The target is a Rieske domain-containing protein from Bradymonadales.

Target sequence: MAGPVVDAVRFVDVAGVDEVVEGEGKIVFVGARRLALFRDGEDVHCIENRCPHAGGFLGLGRVEGCQVRCPRHDWAFDFTTGDCLSDPRYDVRRYPVRVEGGRVLVGVAE

Starting nanobody, numbered sequentially along the chain: DVQLQESGGGLVQAGGSLRLSCAASGSLRGFPSTGWWRQAPGKEREFVARINRKGRTDLADSVKGRFTISIDSAENTLALQMNRLKPEDTAVYYCFARRDEYYWGQGTQVTVSS

Here is the predicted structure of the unmutated complex.
Amino acid sequence: MAGPVVDAVRFVDVAGVDEVVEGEGKIVFVGARRLALFRDGEDVHCIENRCPHAGGFLGLGRVEGCQVRCPRHDWAFDFTTGDCLSDPRYDVRRYPVRVEGGRVLVGVAE
Amino acid sequence: DVQLQESGGGLVQAGGSLRLSCAASGSLRGFPSTGWWRQAPGKEREFVARINRKGRTDLADSVKGRFTISIDSAENTLALQMNRLKPEDTAVYYCFARRDEYYWGQGTQVTVSS
């Protein structure tokens, strides 16, 4: 088929959509990799779980609006973008998310 | 992929204003984060400003109160209004759009004379 290049990203079922609650993060696993899910209304977002500052778990952080604060030193991240609001040199990786049939799927590179 | 094209750079006297624009080949609404970095000769590229899809902005401390970032969805352009320019604002300004990776424009030169 002479269509577009097939996406090398593999989507993995990590949680039920109802398990991702507004106002708090959820730590999930894709293989050995810990990732953090956050709810923003109808949308679900996924970022690296490990805060690049001191290794705190962002999925356990305090959520306000579209931001999460790392529990170690209160560094703030916009979980809809992966942006580090405390220091823009330390953005965290953002992962694609699909919500299908009540399930949250996270895209990772094969 | 998206292609980004900056415009609006140039030479301006200290205290003056410039408005930079960044046109995108695809919808900027598809990018969670868009904004500007700059690079002065001999220095590392530094953050200037960014805006998320909900309109929340971050600006570097050095430009707060002087620069404003905005998106015009109807025109599919990102803008940086730069007021009260100082010689230290002299740099090549790069727009970016970020999803998983950064996409960068080619840069536009801003030169502020004293």

The structures described here, and every outcome drawn from them, are computed rather than measured.

The variant with S33Y/R50A is predicted to bind more weakly than the starting design, which serves as the reference. In that design, Ser33 of CDR1 rests on target Thr81 and hydrogen-bonds to Asp83, while Arg50 of CDR2 forms salt bridges with target Asp83 and Asp91. The variant cannot be placed reliably on the target. Lost charge or added bulk could each be responsible.

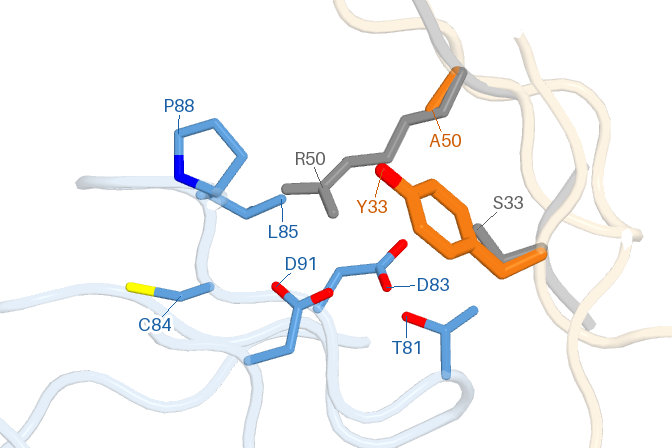
S33Y/R50A laid onto the earlier pose near target Thr81, Asp83 and Asp91, with old side chains gray, new ones orange and target residues blue. Dashes in these pictures mark polar contacts in a single prediction; some don't hold up in repeat predictions, and the text doesn't count them.

Judged against the reference, P32L confers diminished predicted binding. Pro32 in CDR1 lies against target Thr81, and with leucine no dependable pose emerges. Proline restricts the backbone, so its removal may loosen the loop.

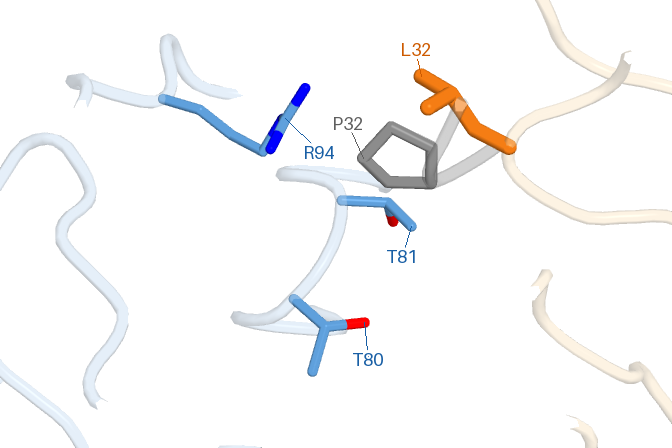
P32L beside target Thr80, Thr81 and Arg94.

For R50K, predicted binding is lower. Lysine keeps the positive charge, yet the complex becomes uncertain. In this pose, arginine's broad guanidinium group may be needed to reach target Asp83, Asp91 and the Cys84 backbone together.

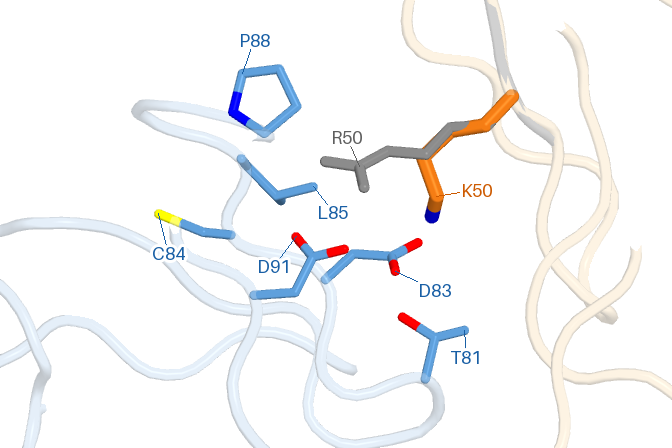
R50K laid onto the earlier pose near target Asp83, Cys84 and Asp91.

The N52Y/R56K/D100E variant is modelled as a weaker binder than the reference. Asn52 and Arg56 of CDR2 engage target Asp78 through a hydrogen bond and a salt bridge, whereas Asp100 of CDR3 only grazes the target. No trustworthy pose is found. Disruption around Asp78 is plausible, although the mutations cannot be separated.

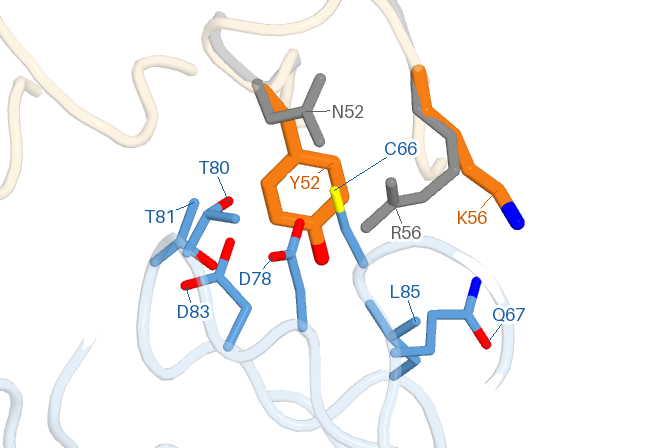
N52Y/R56K laid onto the earlier pose near target Cys66, Asp78 and Thr80.

Relative to the reference, D58Y/Y102R confers improved predicted binding. In CDR2, Asp58 scarcely reached target Leu85, whereas Tyr58 packs against it and hydrogen-bonds to Gln67. In CDR3, Arg102 replaces a hydrogen bond to target Asp91 with salt bridges to Asp83 and Asp91, and leans on Pro88.

The pose also shifts. Framework Trp37 settles on target Leu85, Asp87 and Pro88, framework Phe47 leaves Pro88, and Arg50 now pairs with target Asp78 in place of Asp83. A cation suits this acidic surface, but neither mutation can take sole credit. Both are carried forward in the new reference.

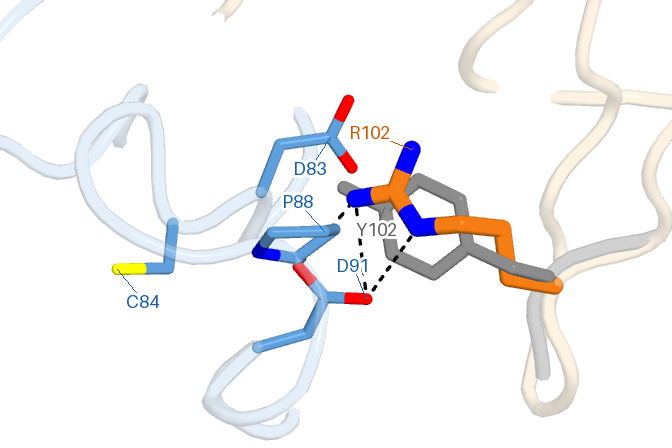
Y102R near target Asp83, Pro88 and Asp91, with the old binder laid onto the new pose.

For R50K on this background, predicted binding is much higher, and the variant becomes the reference. Lys50 keeps the salt bridge to target Asp78, adds a hydrogen bond to Thr81 and packs on Asp83. Nearby, binder Tyr58 exchanges target Leu85 for Cys66 and Asp78. The same mutation was unfavorable earlier, which suggests that the slimmer lysine fits once the pose has shifted and Arg102 serves Asp83 and Asp91.

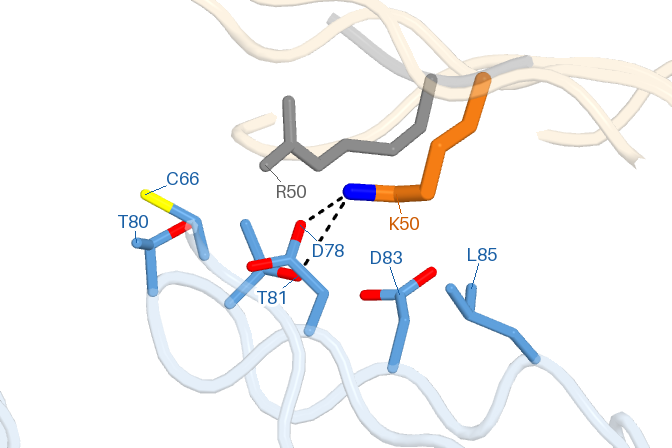
R50K among target Asp78, Thr81 and Asp83.

The variant carrying K50R/R98K/R102K is expected to bind far more weakly than the reference. It reverses the preceding gain and shortens both CDR3 arginines that paired with target Asp83 and Asp91. Every charge is conserved, but the binding mode is unresolved, implying that side-chain shape matters too.

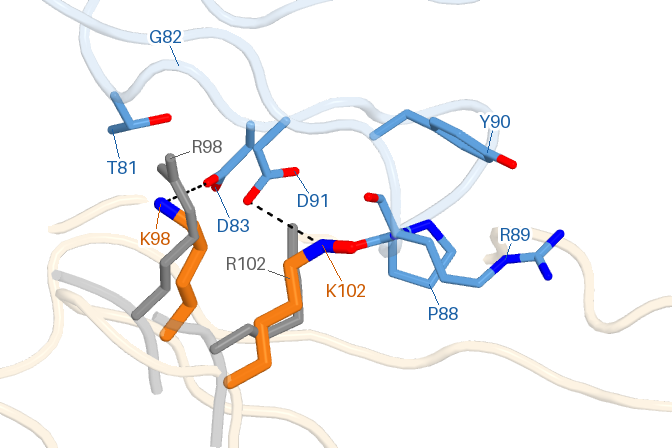
R98K/R102K near target Thr81, Asp83, Pro88 and Asp91.

Compared with the reference, N52L sharply diminishes predicted binding. The Asn52 amide hydrogen-bonds to target Asp78 and Thr80, which leucine can only brush. Binder Tyr58 also loses its hold on Asp78. A polar group therefore appears important here.

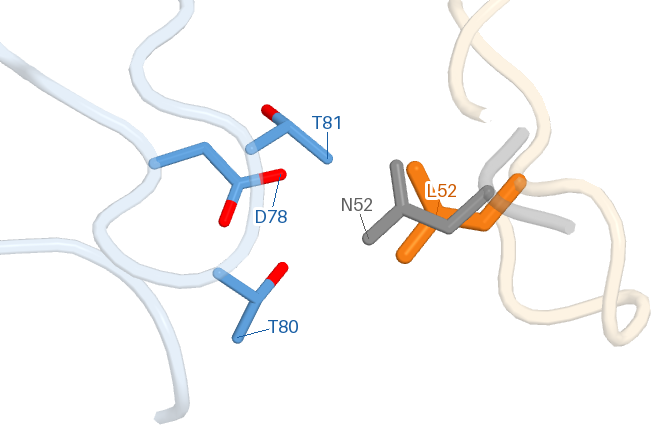
N52L beside target Asp78, Thr80 and Thr81.

For P32A/K50R/F96K, predicted binding is far lower, with no credible pose. Pro32 and the CDR3 residue Phe96 had only glancing contact with target Thr81 and Asp83, respectively. Giving up Lys50 probably contributes, though the other mutations may also disturb the loops.

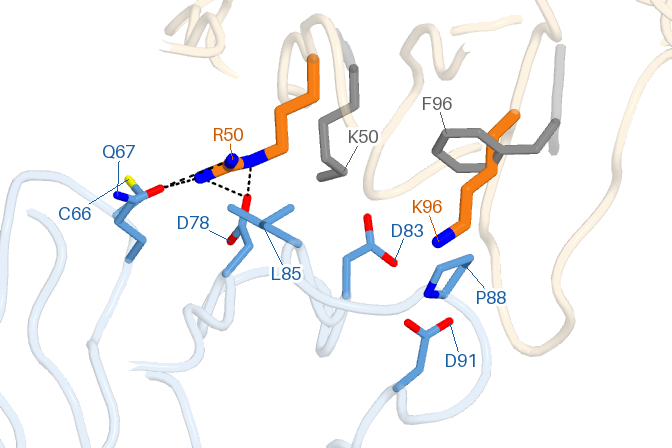
K50R/F96K near target Asp78, Asp83 and Asp91.

The T57I/Y58D/R98K variant is predicted to bind more strongly than the reference, and replaces it. Position 57 in CDR2 makes no persistent target contact with either residue. Asp58 gives up tyrosine's contacts with target Cys66 and Asp78 and hydrogen-bonds to Gln67, despite lying near the like-charged Asp78. Lys98 retains the hydrogen bond to the target Thr81 backbone and the salt bridge to Asp83, but loses the bridge to Asp91 and sits near Arg94. Binder Lys50 gains packing on target Leu85. These mixed changes do not clearly explain the improvement.

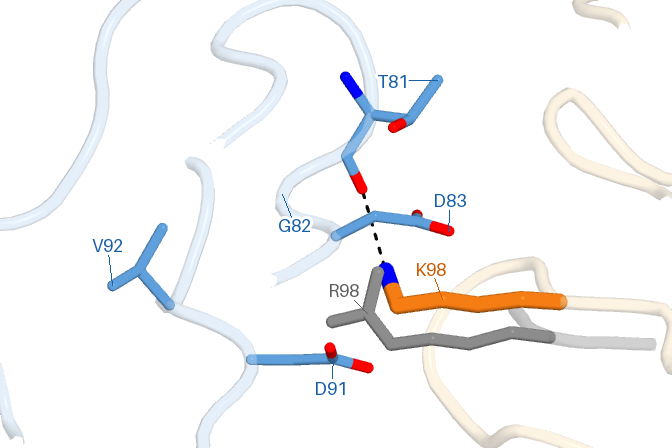
R98K near target Thr81, Asp83 and Asp91.

Against the new reference, R102I confers greatly diminished predicted binding. Isoleucine makes no lasting contact, forfeiting the salt bridges to target Asp83 and Asp91 and the packing on Pro88. Binder Ser33 and Lys98 also lose contacts with target Thr81. Lys50 and Lys98 form new bridges to the vacated aspartates, but these seem a poor substitute.

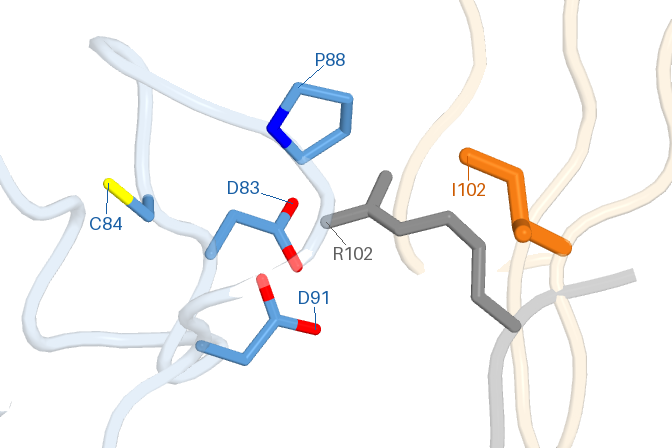
R102I near target Asp83, Pro88 and Asp91.

For S33L/R56F/K98R, predicted binding is much lower, and the model settles on no clear arrangement. Leucine cannot reproduce the Ser33 hydrogen bond to target Asp83, phenylalanine replaces an arginine resting on target Cys66, and position 98 reverts. Crowding near target Thr81 is one possible cause.

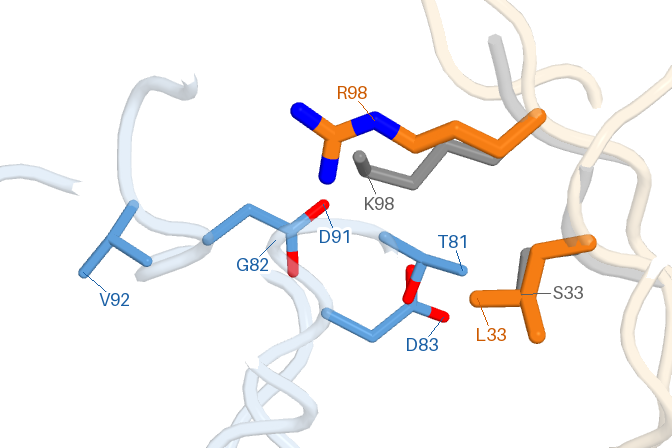
S33L/K98R laid onto the earlier pose near target Thr81, Asp83 and Asp91.

The variant with S33N/K50E/K54I is computed to be a far weaker binder than the reference, and its placement is uncertain. It enlarges Ser33 and removes the CDR2 salt bridges from Lys50 to target Asp78 and from Lys54 to target Asp43. Glu50 would face the acidic Asp78 and Asp83, so repulsion is a likely contributor.

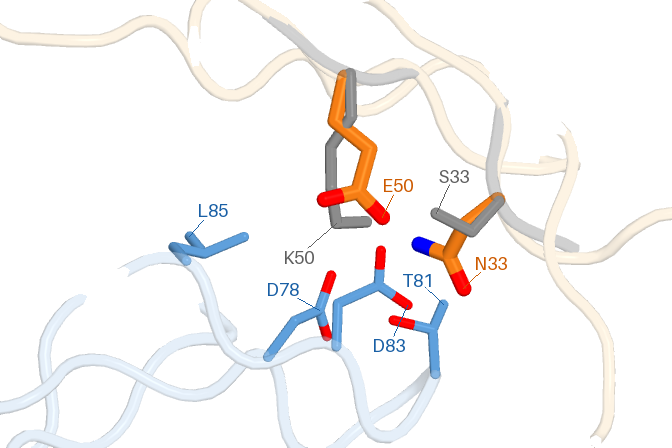
S33N/K50E laid onto the earlier pose near target Asp78, Thr81 and Asp83.

Judged against the reference, K54H/D58R strongly reduces predicted binding. Histidine, largely neutral at physiological pH, loses the salt bridge to target Asp43. Arg58 keeps the hydrogen bond to target Gln67 and packs on Gln67 and Leu85, while binder Lys50 loses its Leu85 contact. Either loss may outweigh removing a negative charge near target Asp78.

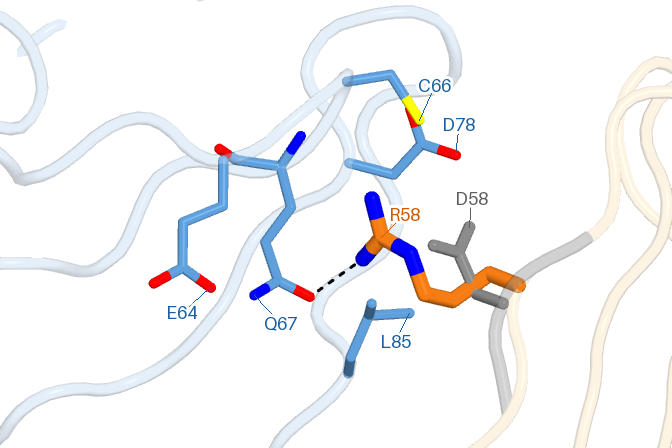
D58R near target Gln67, Asp78 and Leu85.

For K50R/R102K, predicted binding is far lower. Arg50 bridges target Asp78 and Asp83 but lacks lysine's packing on Asp83 and Leu85. Lys102 keeps the bridge to target Asp91, loses that to Asp83, and meets Pro88 through a backbone hydrogen bond instead of packing. The result agrees with the earlier preference for Lys50 in this pose, without isolating the effect at 102.

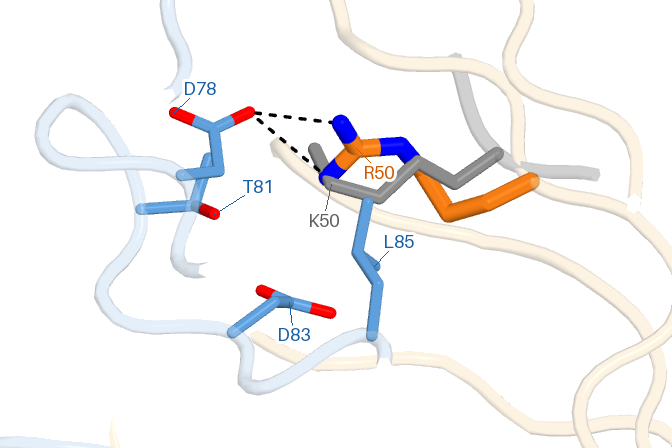
K50R among target Asp78, Asp83 and Leu85.

The F96I variant is predicted to bind much more weakly than the reference. Phe96 only skims target Asp83, isoleucine has no stable contact, and binder Lys50 and Lys98 even gain salt bridges. The contacts do not account for the decline, though the aromatic ring may support neighboring side chains.

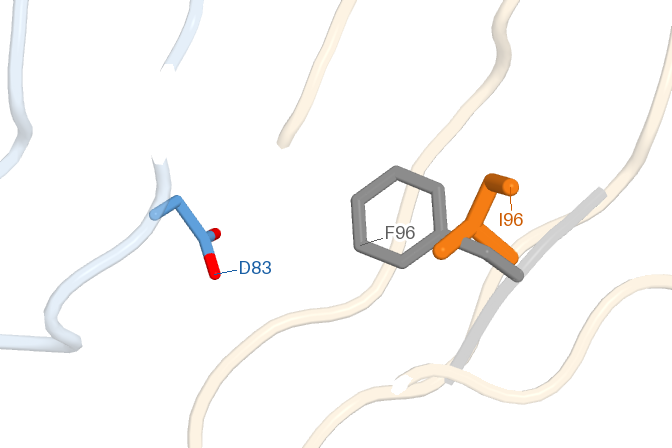
F96I beside target Asp83.

The best design overall is thus the reference established by T57I/Y58D/R98K. It differs from the start by R50K/T57I/R98K/Y102R, has a confidently modelled interface, and is predicted to bind far better.

Final sequence: DVQLQESGGGLVQAGGSLRLSCAASGSLRGFPSTGWWRQAPGKEREFVAKINRKGRIDLADSVKGRFTISIDSAENTLALQMNRLKPEDTAVYYCFAKRDERYWGQGTQVTVSS

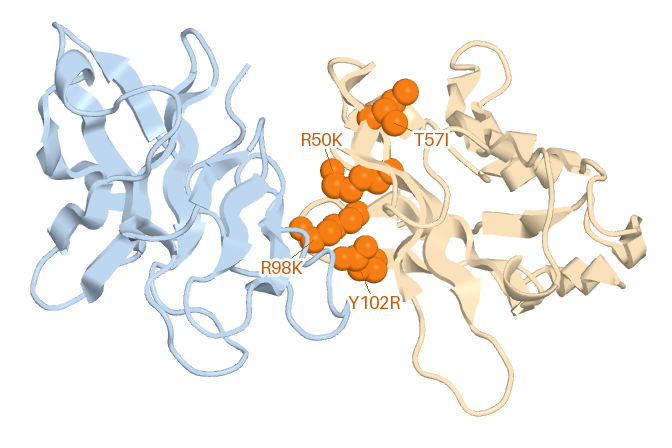
The whole final complex, with the target pale blue, the binder pale orange and side chains that differ from the start as orange spheres.

The predictions favor a binder that meets this target's aspartates with precisely placed positive charges. In the final pose, these are Lys50 at target Asp78, Arg102 across Asp83 and Asp91, Lys98 at Asp83, and Lys54 at Asp43. The evidence is most direct for positions 50 and 102, since 54 and 98 change only in combination. Small polar side chains are favored at binder position 52, beside target Asp78 and Thr80, and more tentatively at 33, beside Thr81 and Asp83. Framework Trp37, Phe47 and Trp104 supply aromatic cover for the target loop from Leu85 to Pro88, and binder Glu44 pairs with target Arg89.

The same predictions argue against aliphatic replacements for Asn52, Arg102 or Phe96, against losing Pro32, and probably against an acid at position 50. They also caution against treating lysine and arginine as interchangeable, or assuming that an additional salt bridge makes a better design.